# Reading a Nanobody Interface on an S-Protein Homolog

The surface to be covered is mostly β-strand, edged by loops. Aromatic side chains give it broad greasy patches, and acidic and amide side chains between them offer charge and hydrogen bonds. It belongs to an S-protein homolog from the plant family Cannabaceae, and the chain shown may be one domain of it. The binder is a nanobody. All structures and binding changes here are computed by a model, not measured in a lab.

Target sequence: MRMNNNSISIFGVILGLLLCMNNYSCVNAEYTVYITNFLDVNTTVSVHCKSADDDLGTHIVSYGDNFNWSFNINFFRTTLFYCDMSTSKGDLKGHFVVFDAQKYDCHDNKCYWDVSKSGLYLFNYRLNKYELQYSWPKSIVANQ

Starting nanobody: EVQLVESGGGLVQAGGSLRLSCVASGITVSKSRLAWYRQPPGNERDWVATIQSNIIIYADSVKGRFTVSRDNAKNTLYLQMNSLEPEDTATYYCWDEHRDIWGQGTLVTVSS

A model of the two together, with the target as the first chain:
């Protein structure tokens, strides 16, 4: 009996589903993303995060506080969240991908982001420090 | 004007427990990112744990044995150390990450 490309694809999908059903991380893989305001005591940050399926609404985050949410990633590991952020002073604004199931290696399924004056930092467990992932986009402002 | 003062270090036998304190002034502990670091004799400083708001992150080497907490009324950060091992021997420091301010440290010695 010969297997063709369609048979291989069907077996591949079935095997993938069986592995996911028997793999605790697929079934119980709940992630949490934290967006912490690490700017300064006088500055809040507006955070509006979305995925393909979810709109988390706009949240105003005070210095030292965080906005966080929990979610499960999809079977094919294509889950992605992006956020629009702006500071209360109006000097910093940007659009950032803060979760990508194919990219970020978040320890214990927790991704800790800092919003700071120089950009967005992600906590790196291997180095025990926050590392810069994004700088704020520059705005061109005519100087009078 | 920001000051961090550690206390509670001392000599303890392996398997024992000790609680360290870090009293802060010039900052509000509940709104600050504070960390515990330790420096074993002759070695570099190692990260132990970080706390900010409802986020507490532990180094893998102390997870399950050490607990960070704070008392906002006393403006104090704590490190509860249980099941101490000789490898936990170090000078322990608290650190204000945003301001890059360290305390003077408190020595913990764990005898075998």
């Amino acid at each position: 009996m010969r297997m063709n490309n369609n048979s291989i694809s069907i077996f591949g999908v079935i095997l993938g589903l069986l592995l996911c059903m028997n793999n605790y991380s697929c079934v119980n893989a709940e992630y949490t993303v934290y967006i912490t305001n690490f700017l300064d005591v006088n500055t809040t940050v507006s955070v509006h995060c979305k995925s393909a399926d979810d709109d988390l609404g706009t949240h105003i985050v005070s210095y030292g506080d965080n906005f966080n949410w929990s979610f499960n990633i999809n079977f094919f590991r294509t889950t992605l969240f992006y956020c629009d952020m702006s500071t209360s002073k109006g000097d910093l604004k940007g659009h950032f991908v803060v979760f990508d199931a194919q990219k970020y290696d978040c320890h214990d399924n927790k991704c800790y982001w800092d919003v700071s004056k120089s950009g967005l930092y992600l906590f790196n467990y291997r180095l025990n420090k926050y590392e810069l992932q994004y700088s704020w986009p520059k705005s061109i402002v005519a100087n009078q | 004007e920001v000051q961090l003062v550690e206390s509670g270090g001392g000599l303890v036998q392996a398997g024992g427990s000790l609680r360290l304190s870090c009293v802060a002034s010039g900052i509000t502990v509940s709104k600050s990112r504070l960390a515990w670091y330790r420096q074993p004799p002759g070695n570099e400083r190692d990260w132990v744990a970080t706390i900010q708001s409802n986020i507490i992150i532990y180094a893998d080497s102390v997870k399950g044995r050490f607990t960070v907490s704070r008392d906002n009324a006393k403006n104090t950060l704590y490190l509860q150390m249980n099941s101490l091992e000789p490898e936990d021997t170090a000078t322990y420091y608290c650190w204000d990450e945003h301001r890059d301010i360290w305390g003077q440290g408190t020595l913990v010695t764990v005898s075998s």

In the starting model, binder R33 (CDR1) packs on target F38 and Y130 and forms a salt bridge with target D114. From CDR2, I55 and I57 cover target Y34, Y112, F123 and Y125, while N54 hydrogen-bonds to target N66. Framework K63 pairs with target D108, W47 packs on target F123 and N128, and CDR3 H98 rests on target F38. Each variant below changes the current lead, which at first is this starting design.

## T50R

Position 50 is in CDR2, near target F123 and N128. The substitution swaps a small threonine, which has no steady target contact, for a long, positively charged arginine.

Here is the model's call for T50R: binding is up. R50 packs on target F123 and hydrogen-bonds to target N128, and binder Y37 also gains a hydrogen bond to N128. The longer side chain probably helps by reaching partners that threonine could not. T50R is carried forward.

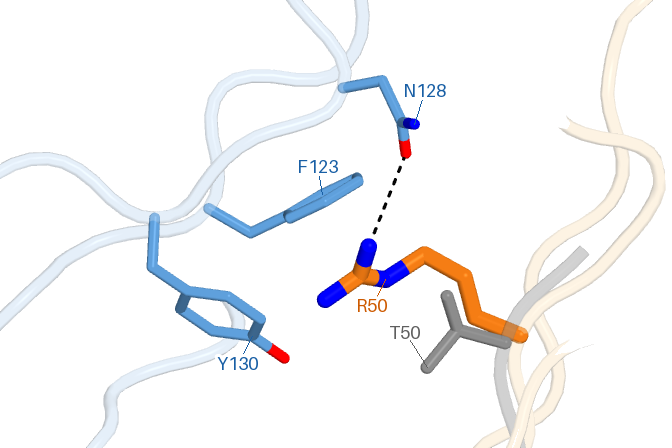
Close-up of T50R, with the old side chain in gray, the new one in orange and target residues F123, N128 and Y130 in blue. Here and below, any dashes link polar atoms that lie close in one sampled model; the discussion ignores those that don't recur across predictions.

## I57T

I57, in CDR2, packs on target Y112, F123 and Y125. Threonine is smaller and more polar.

Compared with the current lead, I57T is predicted to reduce affinity for the target, by a wide margin. T57 keeps only a marginal contact with Y112, and neighboring binder residues W47, Y58 and D60 lose contacts with target Y125. Binder Q52 gains contacts with target F38 and G64, without rescuing the prediction. The likely cause is lost greasy surface against an aromatic cluster. I57 stays.

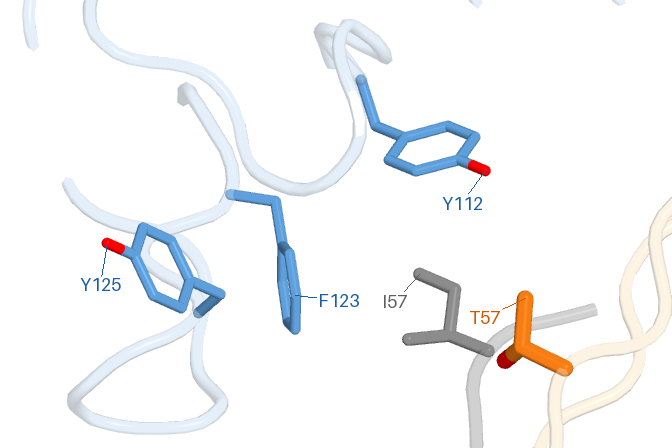
Close-up of I57T beside target residues Y112, F123 and Y125.

## R50W

Back at position 50, R50 packs on target F123 and hydrogen-bonds to target N128. Tryptophan is large and aromatic but carries no charge.

The predicted effect of R50W on target engagement is a large one: sharply reduced relative to the current lead. W50 still packs on F123, but the hydrogen bonds from positions 50 and 37 to N128 are both gone, as are contacts from W47 and Y58 to target Y125. Aromatic packing alone probably does not replace the polar link to N128. R50 stays.

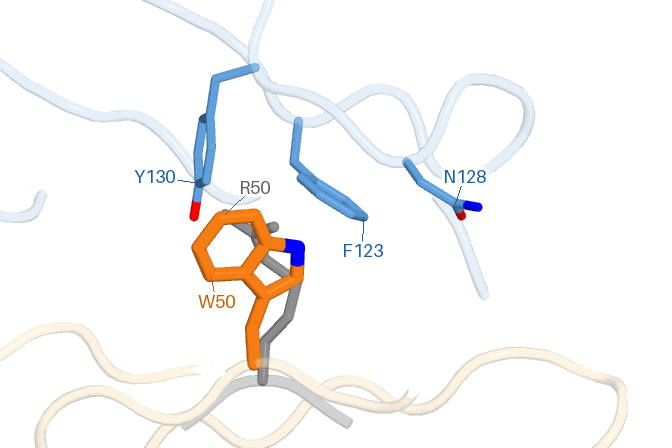
Close-up of R50W with target residues F123, N128 and Y130.

## R33N + R50I + Q52H

This variant changes three residues at once. R33 packs on target F38 and Y130, with a salt bridge to target D114 and a hydrogen bond to Y130. R50 holds target F123 and N128. Q52, in CDR2, makes only marginal contact with target T36, F38 and G64.

What R33N + R50I + Q52H does to binding, the model expects, is weaken it severely. It gives no trustworthy placement for the new side chains, so there are no new contacts to interpret. Two positive charges are removed beside an acidic residue, a plausible cost, but the three effects cannot be separated. The lead is unchanged.

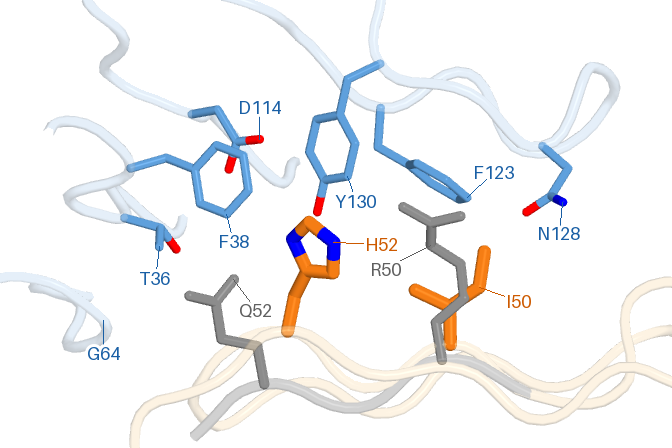
Close-up of R50I and Q52H, laid onto the earlier design's pose, with target residues T36, F38, G64, D114, F123, N128 and Y130.

## I55T

I55, in CDR2, packs on target Y34 and Y112. Threonine is similar in shape but more polar.

Judged against the current lead, I55T is predicted to confer much diminished binding to the target. T55 still touches Y34 and Y112 and gains a hydrogen bond to target N66, but binder N54 loses its own bond to N66. Contacts from I57 and Y58 to target Y125 also disappear. Threonine's weaker hydrophobic character is the likeliest problem between two tyrosines. I55 stays.

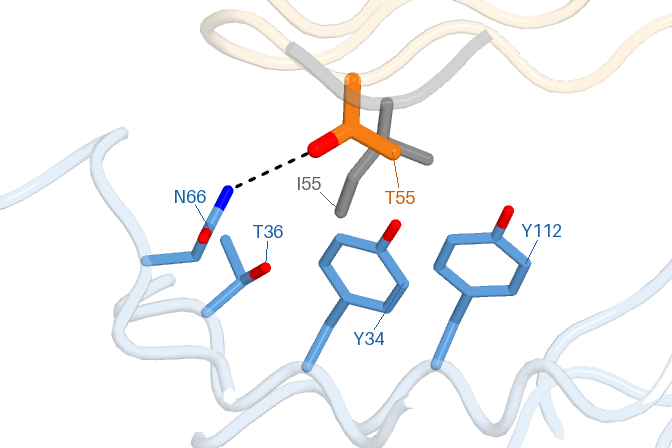
Close-up of I55T with target residues Y34, T36, N66 and Y112.

## R33H + R50Y + I55E

Three contact residues change together: R33 at target F38, Y130 and D114; R50 at target F123 and N128; and I55 at target Y34 and Y112. The last swap puts a negative charge where a greasy side chain sat.

Adding R33H + R50Y + I55E to the binder should, by prediction, make binding far weaker. Again the new side chains have no reliable modelled position. A charged glutamate facing tyrosines is a reasonable suspect, but the combination does not isolate it. The lead is unchanged.

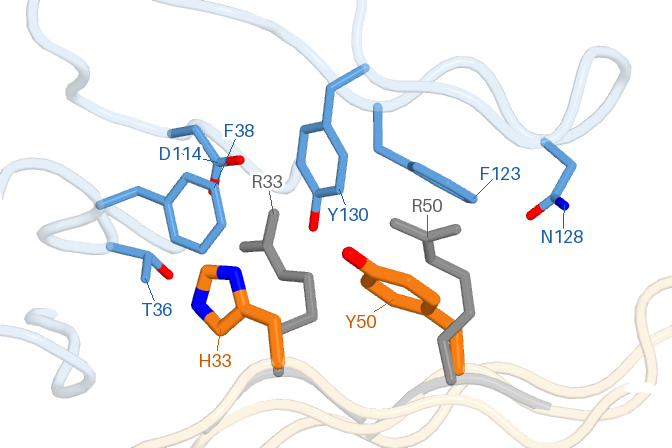
Close-up of R33H and R50Y, laid onto the earlier design's pose, with target residues T36, F38, D114, F123, N128 and Y130.

## N54Y

N54, in CDR2, hydrogen-bonds to target N66. Tyrosine is much bulkier and aromatic.

Here is the model's call for N54Y: binding is down, and steeply. Y54 finds no lasting target contact. Binder Q52 picks up packing on target T36 and F38, while I57 and Y58 lose contacts with target Y125 and H98 loses a hydrogen bond to target Y63. The bulkier ring probably fits poorly where a compact polar group served. N54 stays.

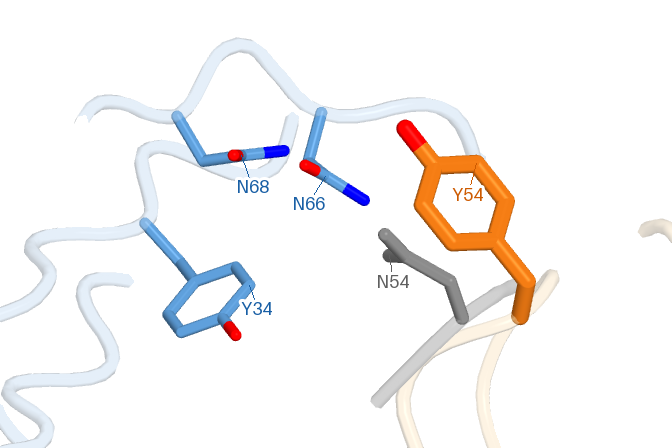
Close-up of N54Y with target residues Y34, N66 and N68.

## R50Y

This substitution tests tyrosine alone at position 50, where R50 packs on target F123 and hydrogen-bonds to N128. Tyrosine is aromatic and has a polar hydroxyl.

Compared with the current lead, R50Y is predicted to reduce affinity for the target. Y50 packs on F123, and W47 now does too, but the hydrogen bonds from positions 50 and 37 to N128 are lost. As with tryptophan, the ring keeps the greasy contact without the polar one, which probably explains the drop. R50 stays.

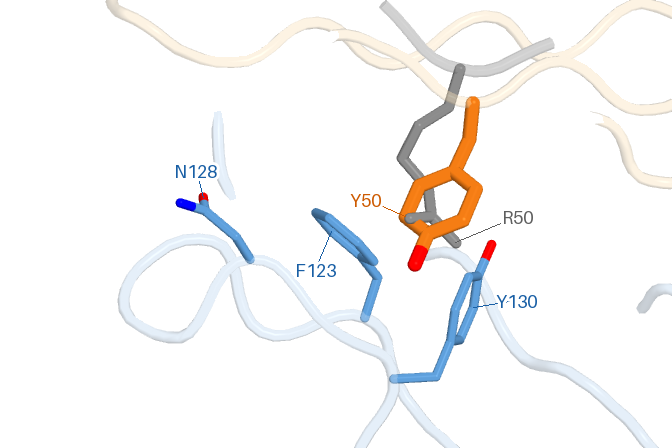
Close-up of R50Y with target residues F123, N128 and Y130.

## H98R

H98, in CDR3, packs on target F38 and hydrogen-bonds to target Y63 in the current lead. Arginine is longer and carries a full positive charge.

The predicted effect of H98R on target engagement: improved relative to the current lead. R98 keeps both contacts, adds packing on Y63, and its side chain hydrogen-bonds to the target backbone at F38 and L39. Arginine's reach and several hydrogen-bonding groups probably account for the gain. H98R joins T50R in the lead.

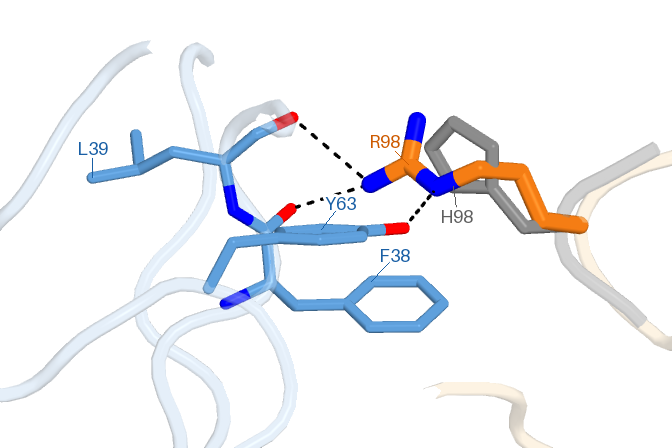
Close-up of H98R with target residues F38, L39 and Y63.

## R98Y

R98 now packs on target F38 and Y63 and hydrogen-bonds to Y63 and to the backbone of F38 and L39. Tyrosine offers a ring and a single hydroxyl.

What R98Y does to binding, according to the model, is weaken it. Y98 holds no steady contact with the target, so the whole set made by arginine is lost, which is probably the reason. R98 stays.

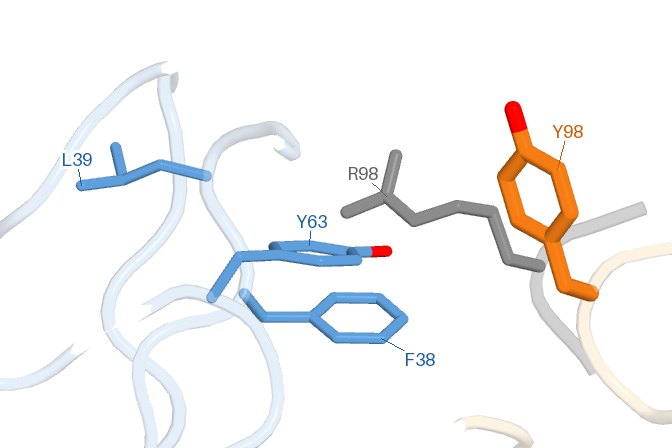
Close-up of R98Y with target residues F38, L39 and Y63.

## R33K + Q52N + R98F

R33K preserves the positive charge facing target D114. Q52N shortens a side chain with marginal contacts, and R98F replaces arginine's packing and hydrogen bonds with a plain aromatic ring.

Judged against the current lead, R33K + Q52N + R98F is predicted to confer diminished binding to the target. K33 retains the salt bridge and the packing on F38 and Y130, and N52 gains hydrogen bonds to D114 and Y130. F98, however, only packs on F38. Its lost hydrogen bonds may outweigh those gains, though the variant cannot prove it. The lead is unchanged.

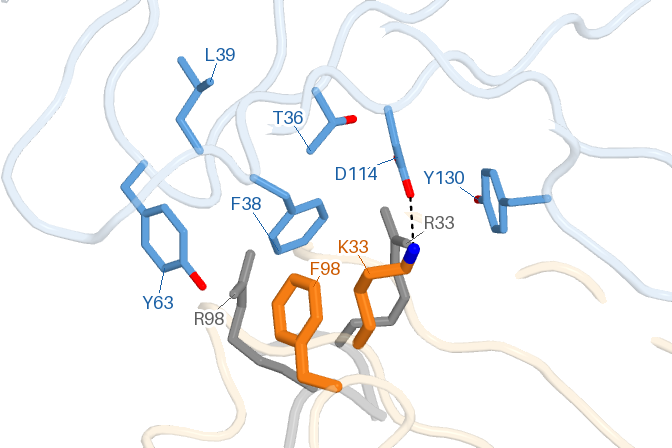
Close-up of R33K and R98F with target residues T36, F38, L39, Y63, D114 and Y130.

## N54T

N54 hydrogen-bonds to target N66. Threonine is also compact and polar.

Adding N54T to the binder should make binding no different, the model predicts. T54 keeps the hydrogen bond to N66, which probably explains the tie. Elsewhere, D60 gains a hydrogen bond to target H107, while I57 and Y58 lose contacts with target Y125. With no predicted advantage, N54T is not carried forward.

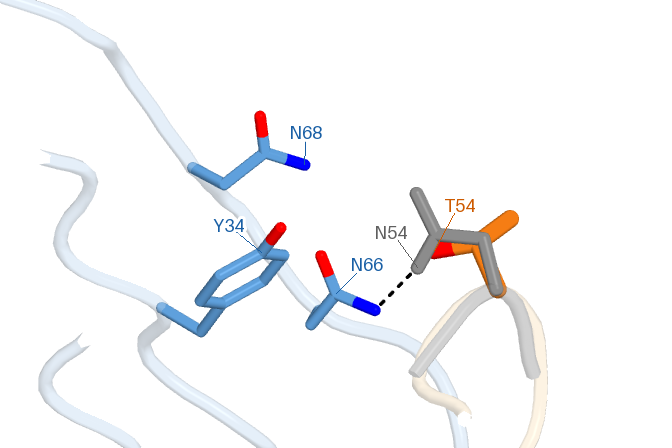
Close-up of N54T with target residues Y34, N66 and N68.

## R50T + Q52S + N54D

This variant shortens R50, which holds target F123 and N128, and Q52, which has marginal contacts. It also turns N54, the partner of target N66, into a negatively charged aspartate.

Here is the model's call for R50T + Q52S + N54D: binding is far down. T50 packs on F123 but loses N128, as does Y37. S52 gains contacts with target D114 and Y130, yet D54 has no steady partner. Losing the polar links to N128 and N66 is a likely cost, with the shares unknown. The lead is unchanged.

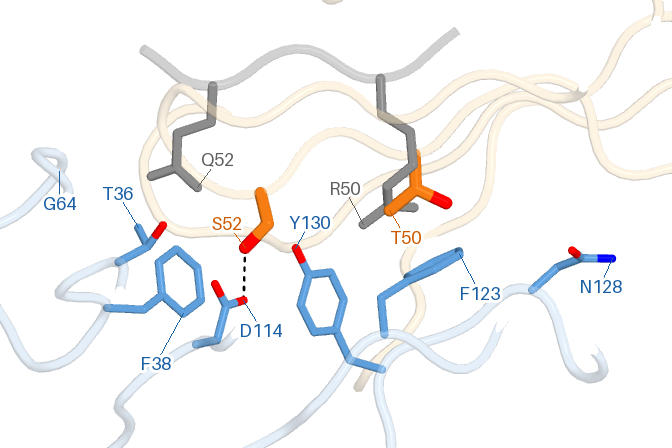
Close-up of R50T and Q52S with target residues T36, F38, G64, D114, F123, N128 and Y130.

## R50S

R50 once more packs on target F123 and hydrogen-bonds to target N128. Serine is polar but very short.

Compared with the current lead, R50S is predicted to reduce affinity for the target. S50 makes no steady contact, and Y37 loses its hydrogen bond to N128. D60 gains one to target H107. Serine is probably too short to replace arginine's contacts. R50 stays.

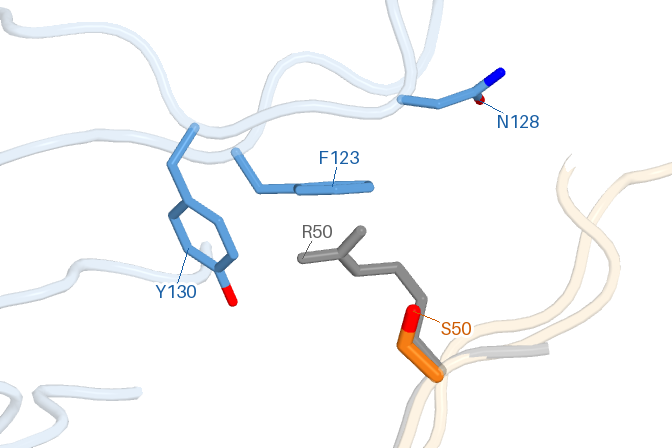
Close-up of R50S with target residues F123, N128 and Y130.

## R50T + N54T + R98Y

Here R50 gives up its place at target F123 and N128, N54 its place at N66, and R98 its place at F38, L39 and Y63. All three replacements are uncharged.

The predicted effect of R50T + N54T + R98Y on target engagement: greatly reduced relative to the current lead. T50 has no steady contact, T54 only grazes N66, and Y98 packs on F38 alone. N54T alone was neutral and R98Y alone was unfavorable, so losing the arginine contacts is the likelier cause. The lead is unchanged.

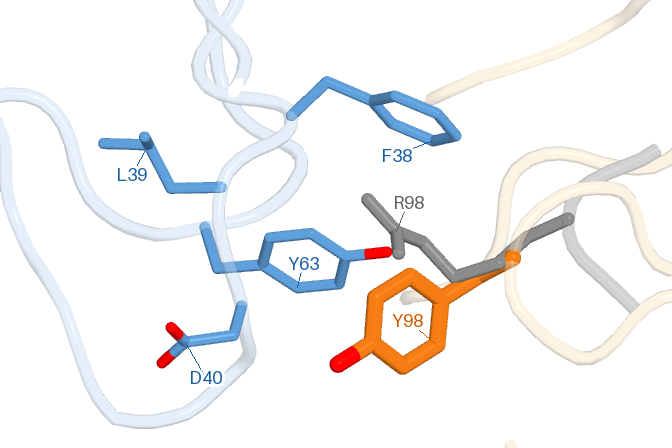
Close-up of R98Y with target residues F38, L39, D40 and Y63.

## T28D + A59F + R99N

These three positions lie at the margins of the interface. T28 (CDR1) and R99 (CDR3) have no steady target contact, and A59 (CDR2) only brushes target Y125.

What T28D + A59F + R99N does to binding, by prediction, is strengthen it. The contacts do not explain why: D28 and N99 still touch nothing steadily, and F59 still only brushes Y125. D60 gains a hydrogen bond to target H107 but sits near the like-charged D108, and I57 and Y58 lose contacts with Y125. No single substitution can be credited. All three are carried forward.

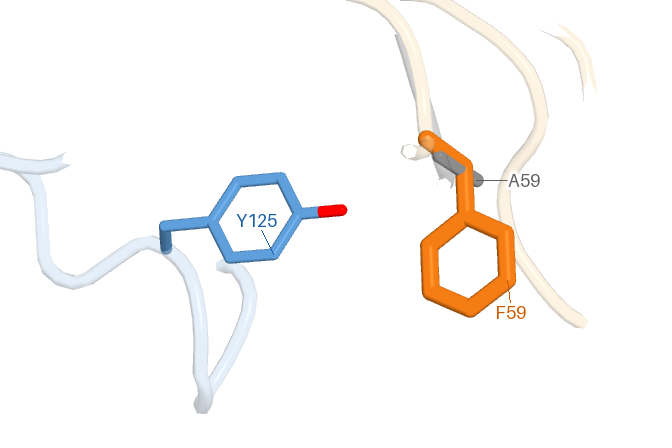
Close-up of A59F with target residue Y125.

## R50F

In the new lead, R50 still packs on target F123 and hydrogen-bonds to N128. Phenylalanine is aromatic with no polar group.

Judged against the current lead, R50F is predicted to confer much diminished binding to the target. F50 packs on F123, and I57 and Y58 regain contacts with target Y125. Against that, Y37 loses its bond to N128 and binder K31 loses a salt bridge with target D65. A ring without a polar group probably cannot stand in for arginine here. R50 stays.

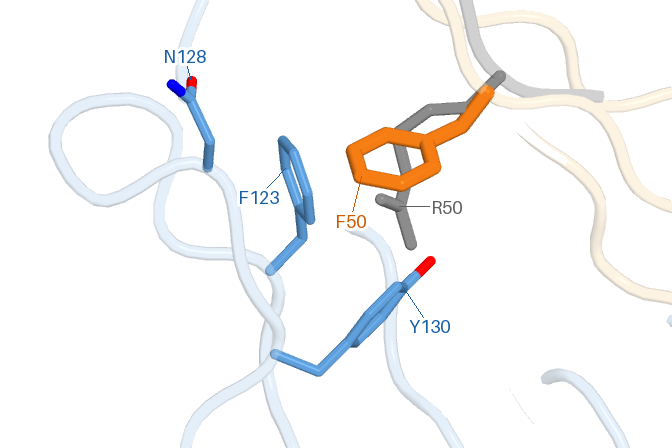
Close-up of R50F with target residues F123, N128 and Y130.

## The final design

The overall best design is the starting nanobody with T28D, T50R, A59F, H98R and R99N. It is predicted to bind far better than the start.

Final nanobody: EVQLVESGGGLVQAGGSLRLSCVASGIDVSKSRLAWYRQPPGNERDWVARIQSNIIIYFDSVKGRFTVSRDNAKNTLYLQMNSLEPEDTATYYCWDERNDIWGQGTLVTVSS

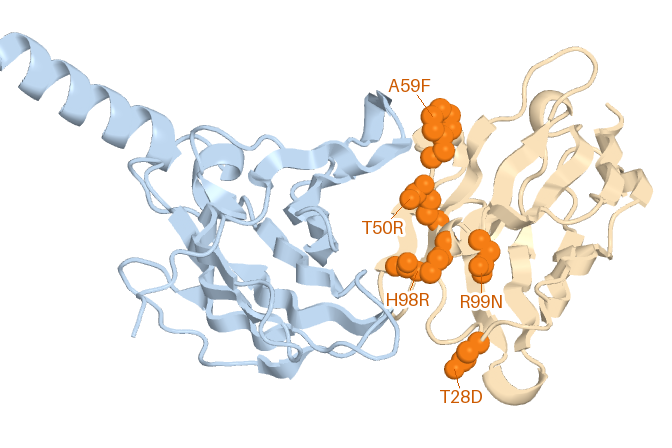
The whole final complex, with the target in pale blue, the binder in pale orange and the side chains that differ from the start as orange spheres.

## What this target wants from a binder

The predictions favor arginine at position 50, where it combines packing on target F123 with a hydrogen bond to N128. Tryptophan, tyrosine and phenylalanine kept only the packing, serine kept neither, and all four scored as weaker.

Arginine is also favored at 98, where it packs on F38 and Y63 and hydrogen-bonds around them. Histidine and tyrosine were predicted to be weaker, and phenylalanine was tried only in company.

Positions 55 and 57 favor greasy isoleucine against the target's tyrosines and F123; threonine was costly at both. Position 54 favors a compact, polar side chain that can bond to N66. Asparagine and threonine look equivalent, while bulky tyrosine is best avoided. Aspartate is doubtful, having been tested only in a combination.

R33 is worth keeping for its salt bridge with D114, but its replacements were never tested alone. Lysine preserved its main contacts. Position 52 is also unresolved for that reason. The benefit of D28, F59 and N99 is best treated as belonging to the set until each is tested separately.